Interviewer: The target is a DUF5071 domain-containing protein from Streptomyces, with this sequence: MPDPTPAARSLSQAIDGGDSRQVNETTREFVEKLTFATADEILAMLEDVLTEDWMALPPWARNLAYRLACLQRPDDPQLLREAASDLLSFGPDWDTFAEDLKRRAAKLE

The starting design is a 75-residue minibinder: FSRREVRRLLARQIRKYAPRIEKLVDRLSPSYNKKKDKVIRLARAGDEDEALSAISDLYDAMNPADAPQVLDIIL

Where does it sit?

Designer: On a mostly helical surface, where hydrophobic target residues such as Val31, Phe36, Trp60 and Leu64 lie among the charged Arg28, Glu32, Glu41 and Arg67. All structures and binding outcomes here are computed, not measured.

Interviewer: Is Phe1Leu in the binder an upgrade or a downgrade?

Designer: A predicted upgrade, and it becomes the current lead. Either loop residue rests against target Gln72, but binder Arg3 now reaches target Thr38, and binder Ser56 meets target Phe36. The smaller side chain may let the binder settle better.

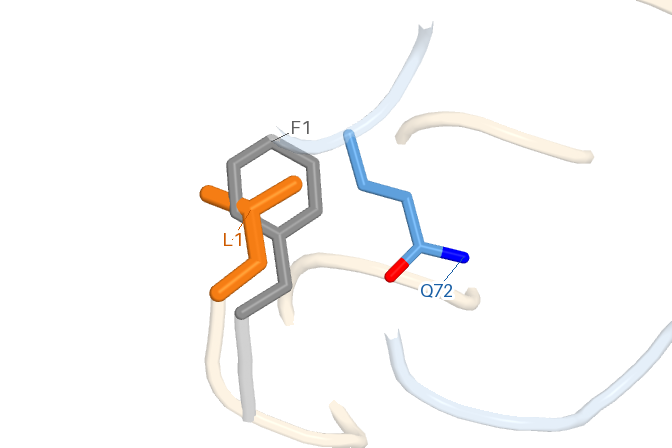
Phe1Leu beside target Gln72, with the old side chain gray, the new one orange and the target blue. Each close-up shows one of several predicted models, with close polar atoms joined by dashes; the discussion ignores those that don't recur across predictions.

Interviewer: Does Arg3Ala with Gln13Met gain or lose affinity?

Designer: It loses a great deal of predicted affinity, leaving no reliable pose. In the lead's first helix, Gln13 touches target Leu71, while Arg3 forms a salt bridge with target Glu41 and a hydrogen bond to the target's Phe36 backbone. Alanine's side chain can make neither, though either change could be responsible.

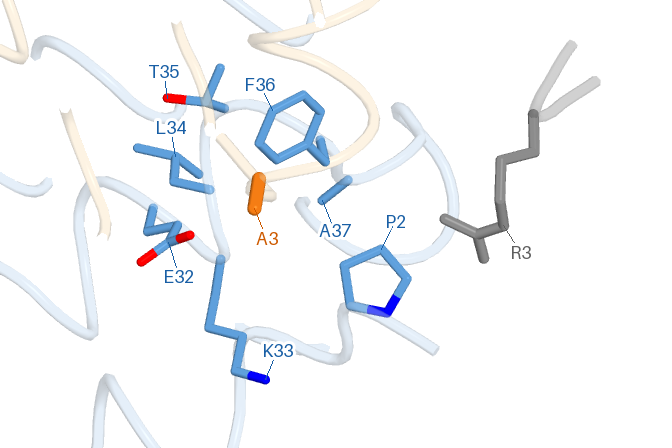
Arg3Ala laid onto the earlier pose, near target Pro2, Thr35 and Phe36.

Interviewer: Claim: Leu52Ala with Ser56Thr binds better than the current lead. Agree or disagree?

Designer: Agree, it is predicted to bind better, and both changes stay. In the binder's third helix, Ala52 keeps leucine's contact with target Phe36. Thr56 loses serine's hydrogen bond to target Glu32 and only grazes that residue and Phe36. Binder Val6 gains Phe36, but other contacts go, so the cause is unclear.

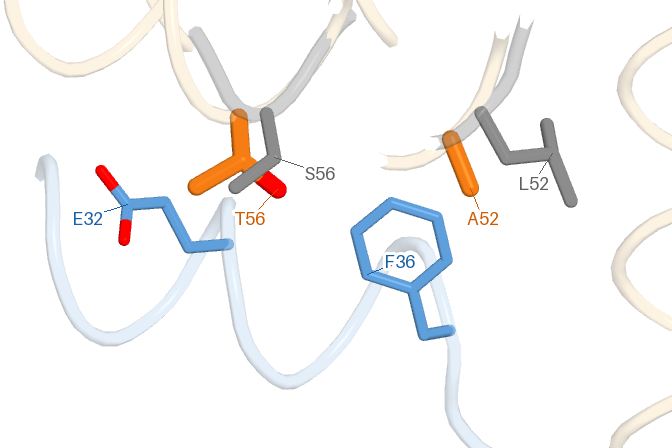
Leu52Ala and Ser56Thr beside target Glu32 and Phe36.

Interviewer: Is Arg3Met with Arg7Val an upgrade or a downgrade?

Designer: A large predicted downgrade, with no dependable placement. Methionine cannot keep the salt bridge to target Glu41, whereas binder Arg7 only brushes target Phe36. That suggests position 3 matters more, without isolating it.

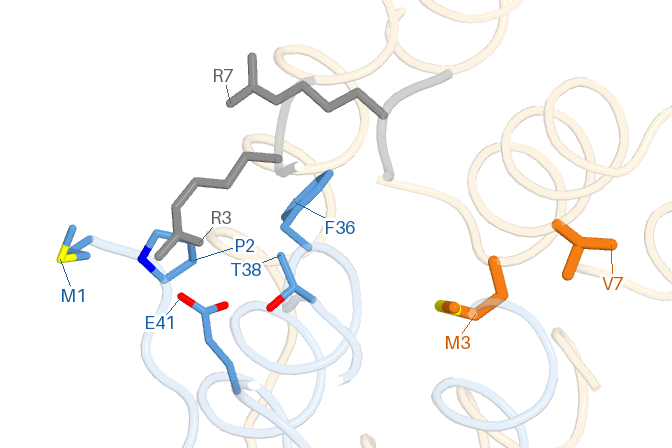
Arg3Met and Arg7Val laid onto the earlier pose, near target Pro2, Phe36 and Glu41.

Interviewer: Does Gln13Met alone gain or lose affinity?

Designer: Predicted affinity falls sharply, and the pose becomes uncertain. Glutamine lies against target Leu71, a neighbor that ought to suit methionine, so the contact doesn't explain this.

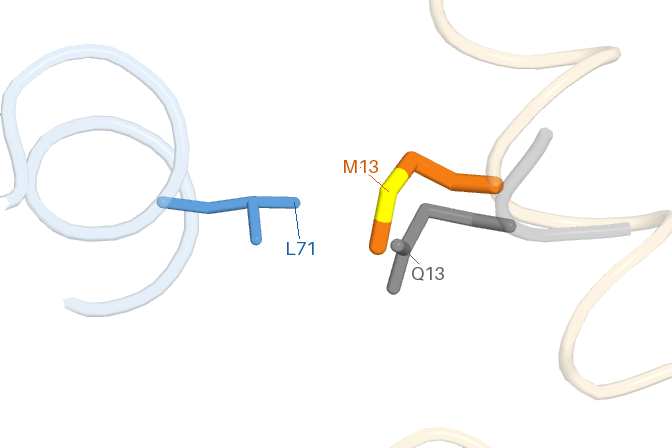
Gln13Met laid onto the earlier pose, beside target Leu71.

Interviewer: Claim: Arg3Val with Leu75Lys beats the current lead. Agree?

Designer: Disagree; modelled binding is far worse, with no clear pose. Valine removes the bridge to target Glu41, and lysine puts a charge where the binder's last leucine nestles against target Leu64, Arg67 and Leu68. Either could be costly.

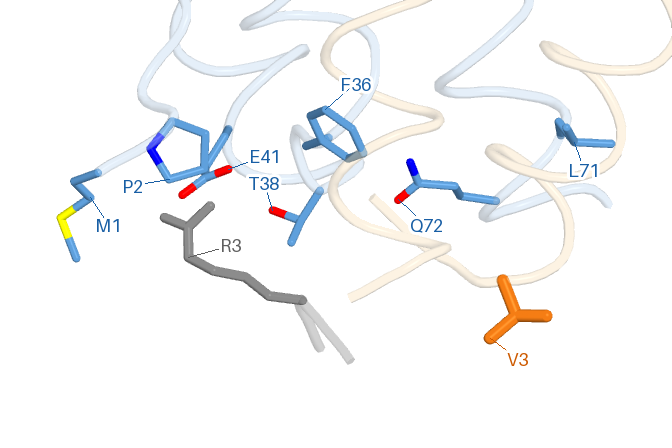
Arg3Val laid onto the earlier pose, near target Pro2, Thr38 and Glu41.

Interviewer: Is Asp60Leu an upgrade or a downgrade?

Designer: A steep predicted downgrade, without a trustworthy pose. This third-helix aspartate sits near target Glu32, so removing its like charge looks attractive. But target Arg28 is also nearby and may favor an acidic neighbor.

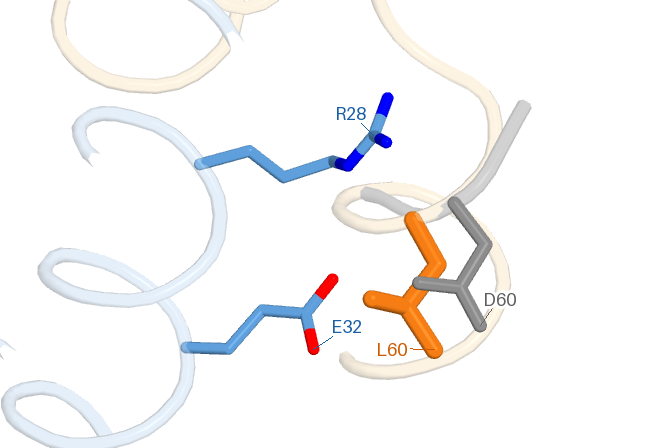
Asp60Leu laid onto the earlier pose, near target Arg28 and Glu32.

Interviewer: Does Tyr59Leu gain or lose affinity?

Designer: It loses heavily in the prediction. From the third helix, tyrosine covers target Val31, Glu32 and Thr35 and hydrogen-bonds to Thr35. Leucine keeps only the Thr35 packing, and binder Ala67 and Pro68 lose target Val31. The ring's reach and its hydroxyl probably both help.

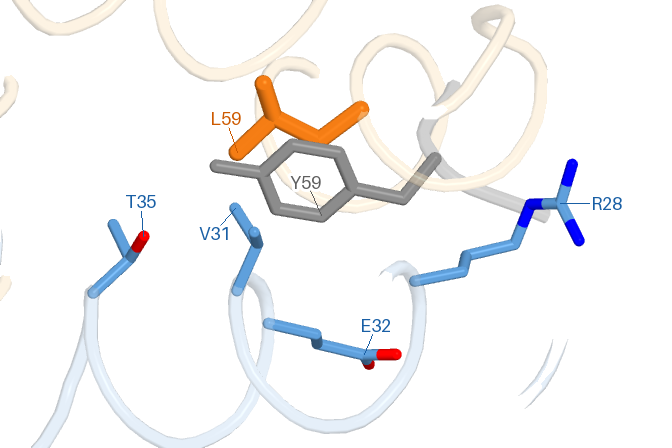
Tyr59Leu beside target Arg28, Val31, Glu32 and Thr35.

Interviewer: Claim: Leu9Ile with Tyr59Asp binds better. Agree?

Designer: Disagree; it is predicted to bind far worse and cannot be placed reliably. Aspartate removes the ring and brings negative charge near target Glu32. Isoleucine reshapes a first-helix contact with target Leu71 and Gln72. Their effects can't be separated.

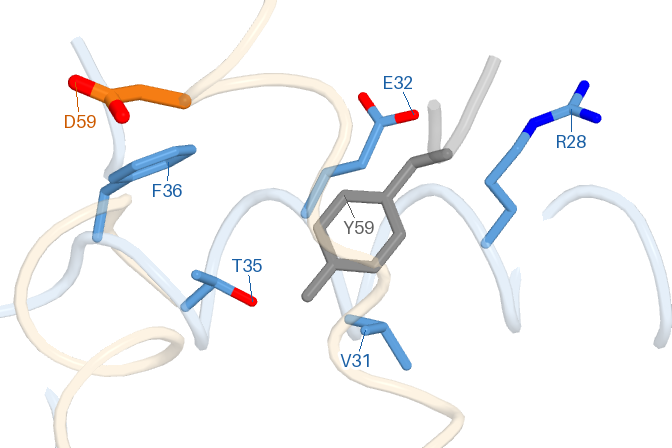
Tyr59Asp laid onto the earlier pose, near target Val31, Glu32 and Thr35.

Interviewer: Is Pro68Leu an upgrade or a downgrade?

Designer: A large computed downgrade. This fourth-helix proline fits against target Thr27, Val31 and Trp60, while leucine retains only Trp60. Binder Tyr59 also loses its hydrogen bond and some packing, suggesting that the extra bulk disturbs the wider interface.

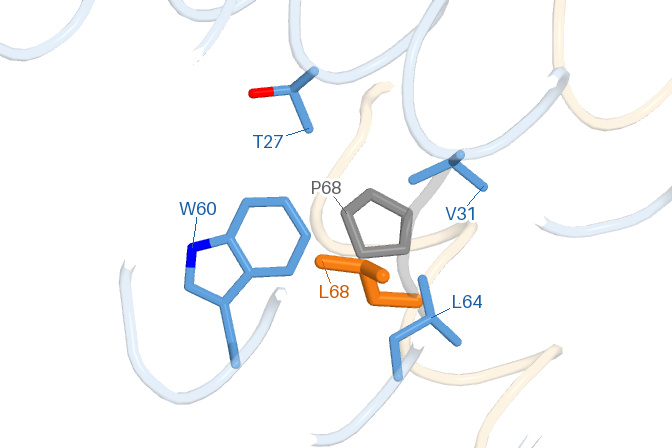
Pro68Leu beside target Thr27, Val31, Trp60 and Leu64.

Interviewer: Does Leu1Ser gain or lose affinity?

Designer: It gains predicted affinity and becomes the current lead. Serine gives up leucine's contact with target Gln72 and merely skims target Thr38. Contacts don't account for the gain, though both changes here suggest that this end prefers less hydrophobic bulk.

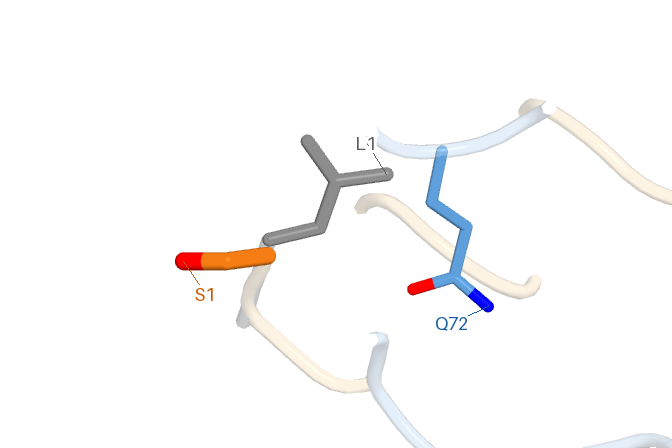
Leu1Ser shown with target Gln72.

Interviewer: Claim: Pro68Met improves on that lead. Agree?

Designer: Disagree; expected binding is far worse. Methionine keeps target Val31 and Trp60 but loses Thr27, and binder Tyr59 and Ala67 both come off Val31. Even a flexible side chain seems too large here, or proline's rigid backbone may matter.

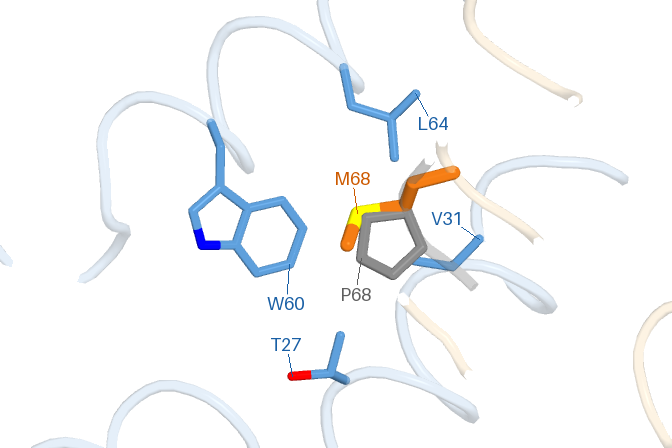
Pro68Met beside target Thr27, Val31, Trp60 and Leu64.

Interviewer: Is Ala67Tyr with Asp72Leu an upgrade or a downgrade?

Designer: A predicted downgrade. In the fourth helix, tyrosine keeps alanine's contact with target Val31 and adds Thr27 and Arg28, hydrogen-bonding to the latter. However, binder Pro68 and Leu71 lose Val31. Leu72 still touches target Arg67 but forfeits aspartate's salt bridge to it and the contact with target Leu64. Crowding, lost charge pairing or both could be responsible.

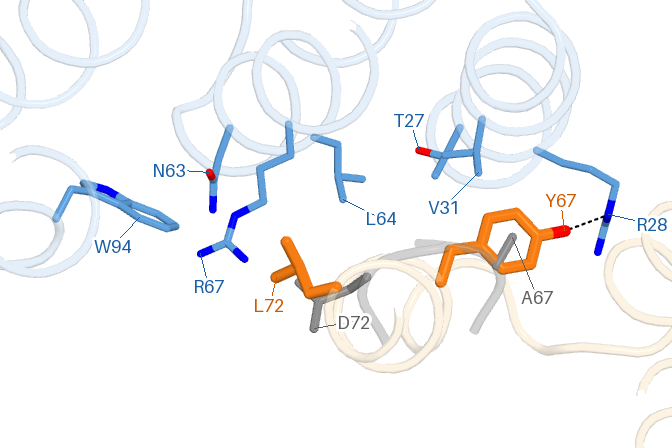
Ala67Tyr and Asp72Leu near target Thr27, Arg28, Val31, Leu64 and Arg67.

Interviewer: With Ser1 in the lead, does Pro68Leu gain or lose affinity?

Designer: Again it loses a lot of predicted affinity. Leucine holds target Val31 and Trp60 this time, but not Thr27, and binder Tyr59 again loses Val31 and its hydrogen bond to target Thr35.

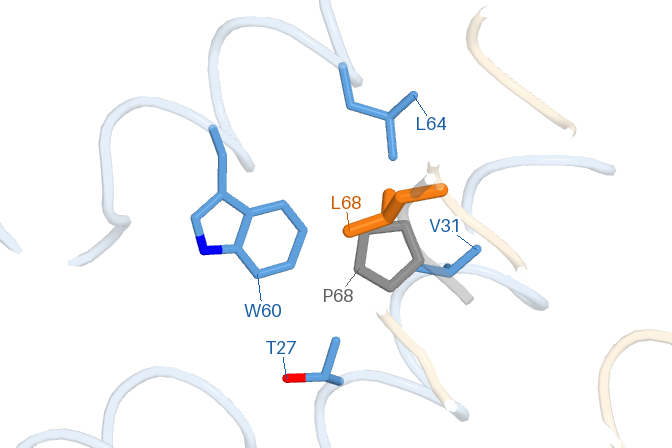
Pro68Leu among target Thr27, Val31, Trp60 and Leu64.

Interviewer: Claim: Gln13Met improves this same lead. Agree?

Designer: Disagree; computed binding is again far worse, with no settled pose. Glutamine's polar tip may matter in a way its contact with target Leu71 doesn't reveal.

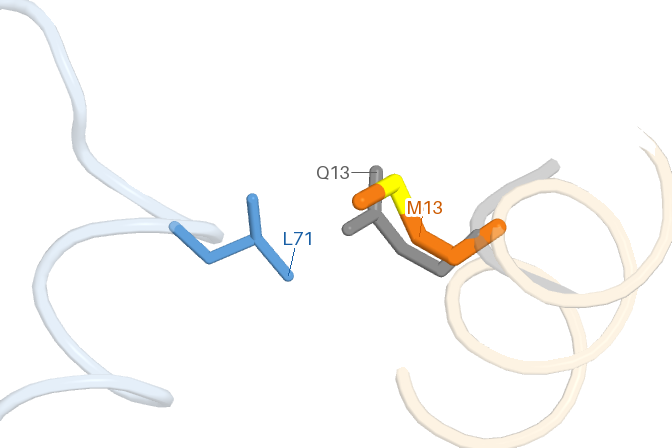
Gln13Met overlaid on the earlier pose, next to target Leu71.

Interviewer: Is Val6Ile an upgrade or a downgrade?

Designer: Neither; it is a predicted sideways move, so valine stays. Both side chains reach target Phe36 and Thr38 from the first helix. Isoleucine adds target Gln72 without evident benefit.

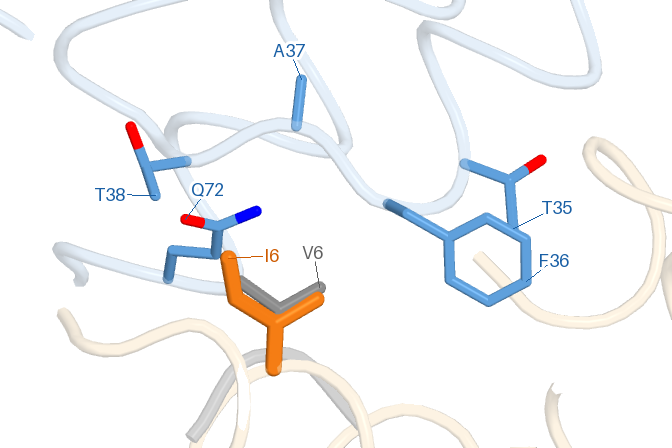
Val6Ile near target Phe36, Thr38 and Gln72.

Interviewer: Which design comes out best overall?

Designer: The one carrying Phe1Ser, Leu52Ala and Ser56Thr relative to the start. It has a confidently modelled interface and far better predicted binding than the starting design.

Its sequence is: SSRREVRRLLARQIRKYAPRIEKLVDRLSPSYNKKKDKVIRLARAGDEDEAASAITDLYDAMNPADAPQVLDIIL

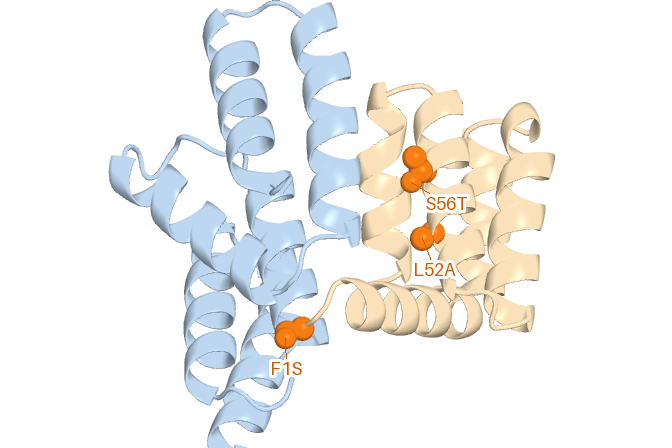
The final complex, with the target pale blue, the binder pale orange and side chains that differ from the start as orange spheres.

Interviewer: What does this target want from a binder?

Designer: The predictions favor tyrosine at binder position 59, covering target Val31 and hydrogen-bonding to Thr35, and compact proline at 68, against target Thr27, Val31 and Trp60. They also favor the binder's polar Gln13 and acidic Asp60 over the hydrophobic replacements tried.

Binder Val6 and leucines 9, 10, 71 and 75 supply hydrophobic packing, with isoleucine tolerated at 6. Binder Arg3 and Asp72 pair with target Glu41 and Arg67 and look worth keeping, as does the small Ala67, although none of the three is changed alone. Serine is preferred at position 1, and Ala52 and Thr56 are favored as a pair.

The predictions argue against shrinking Tyr59, enlarging Pro68, or assuming that a more hydrophobic side chain or an extra contact will help.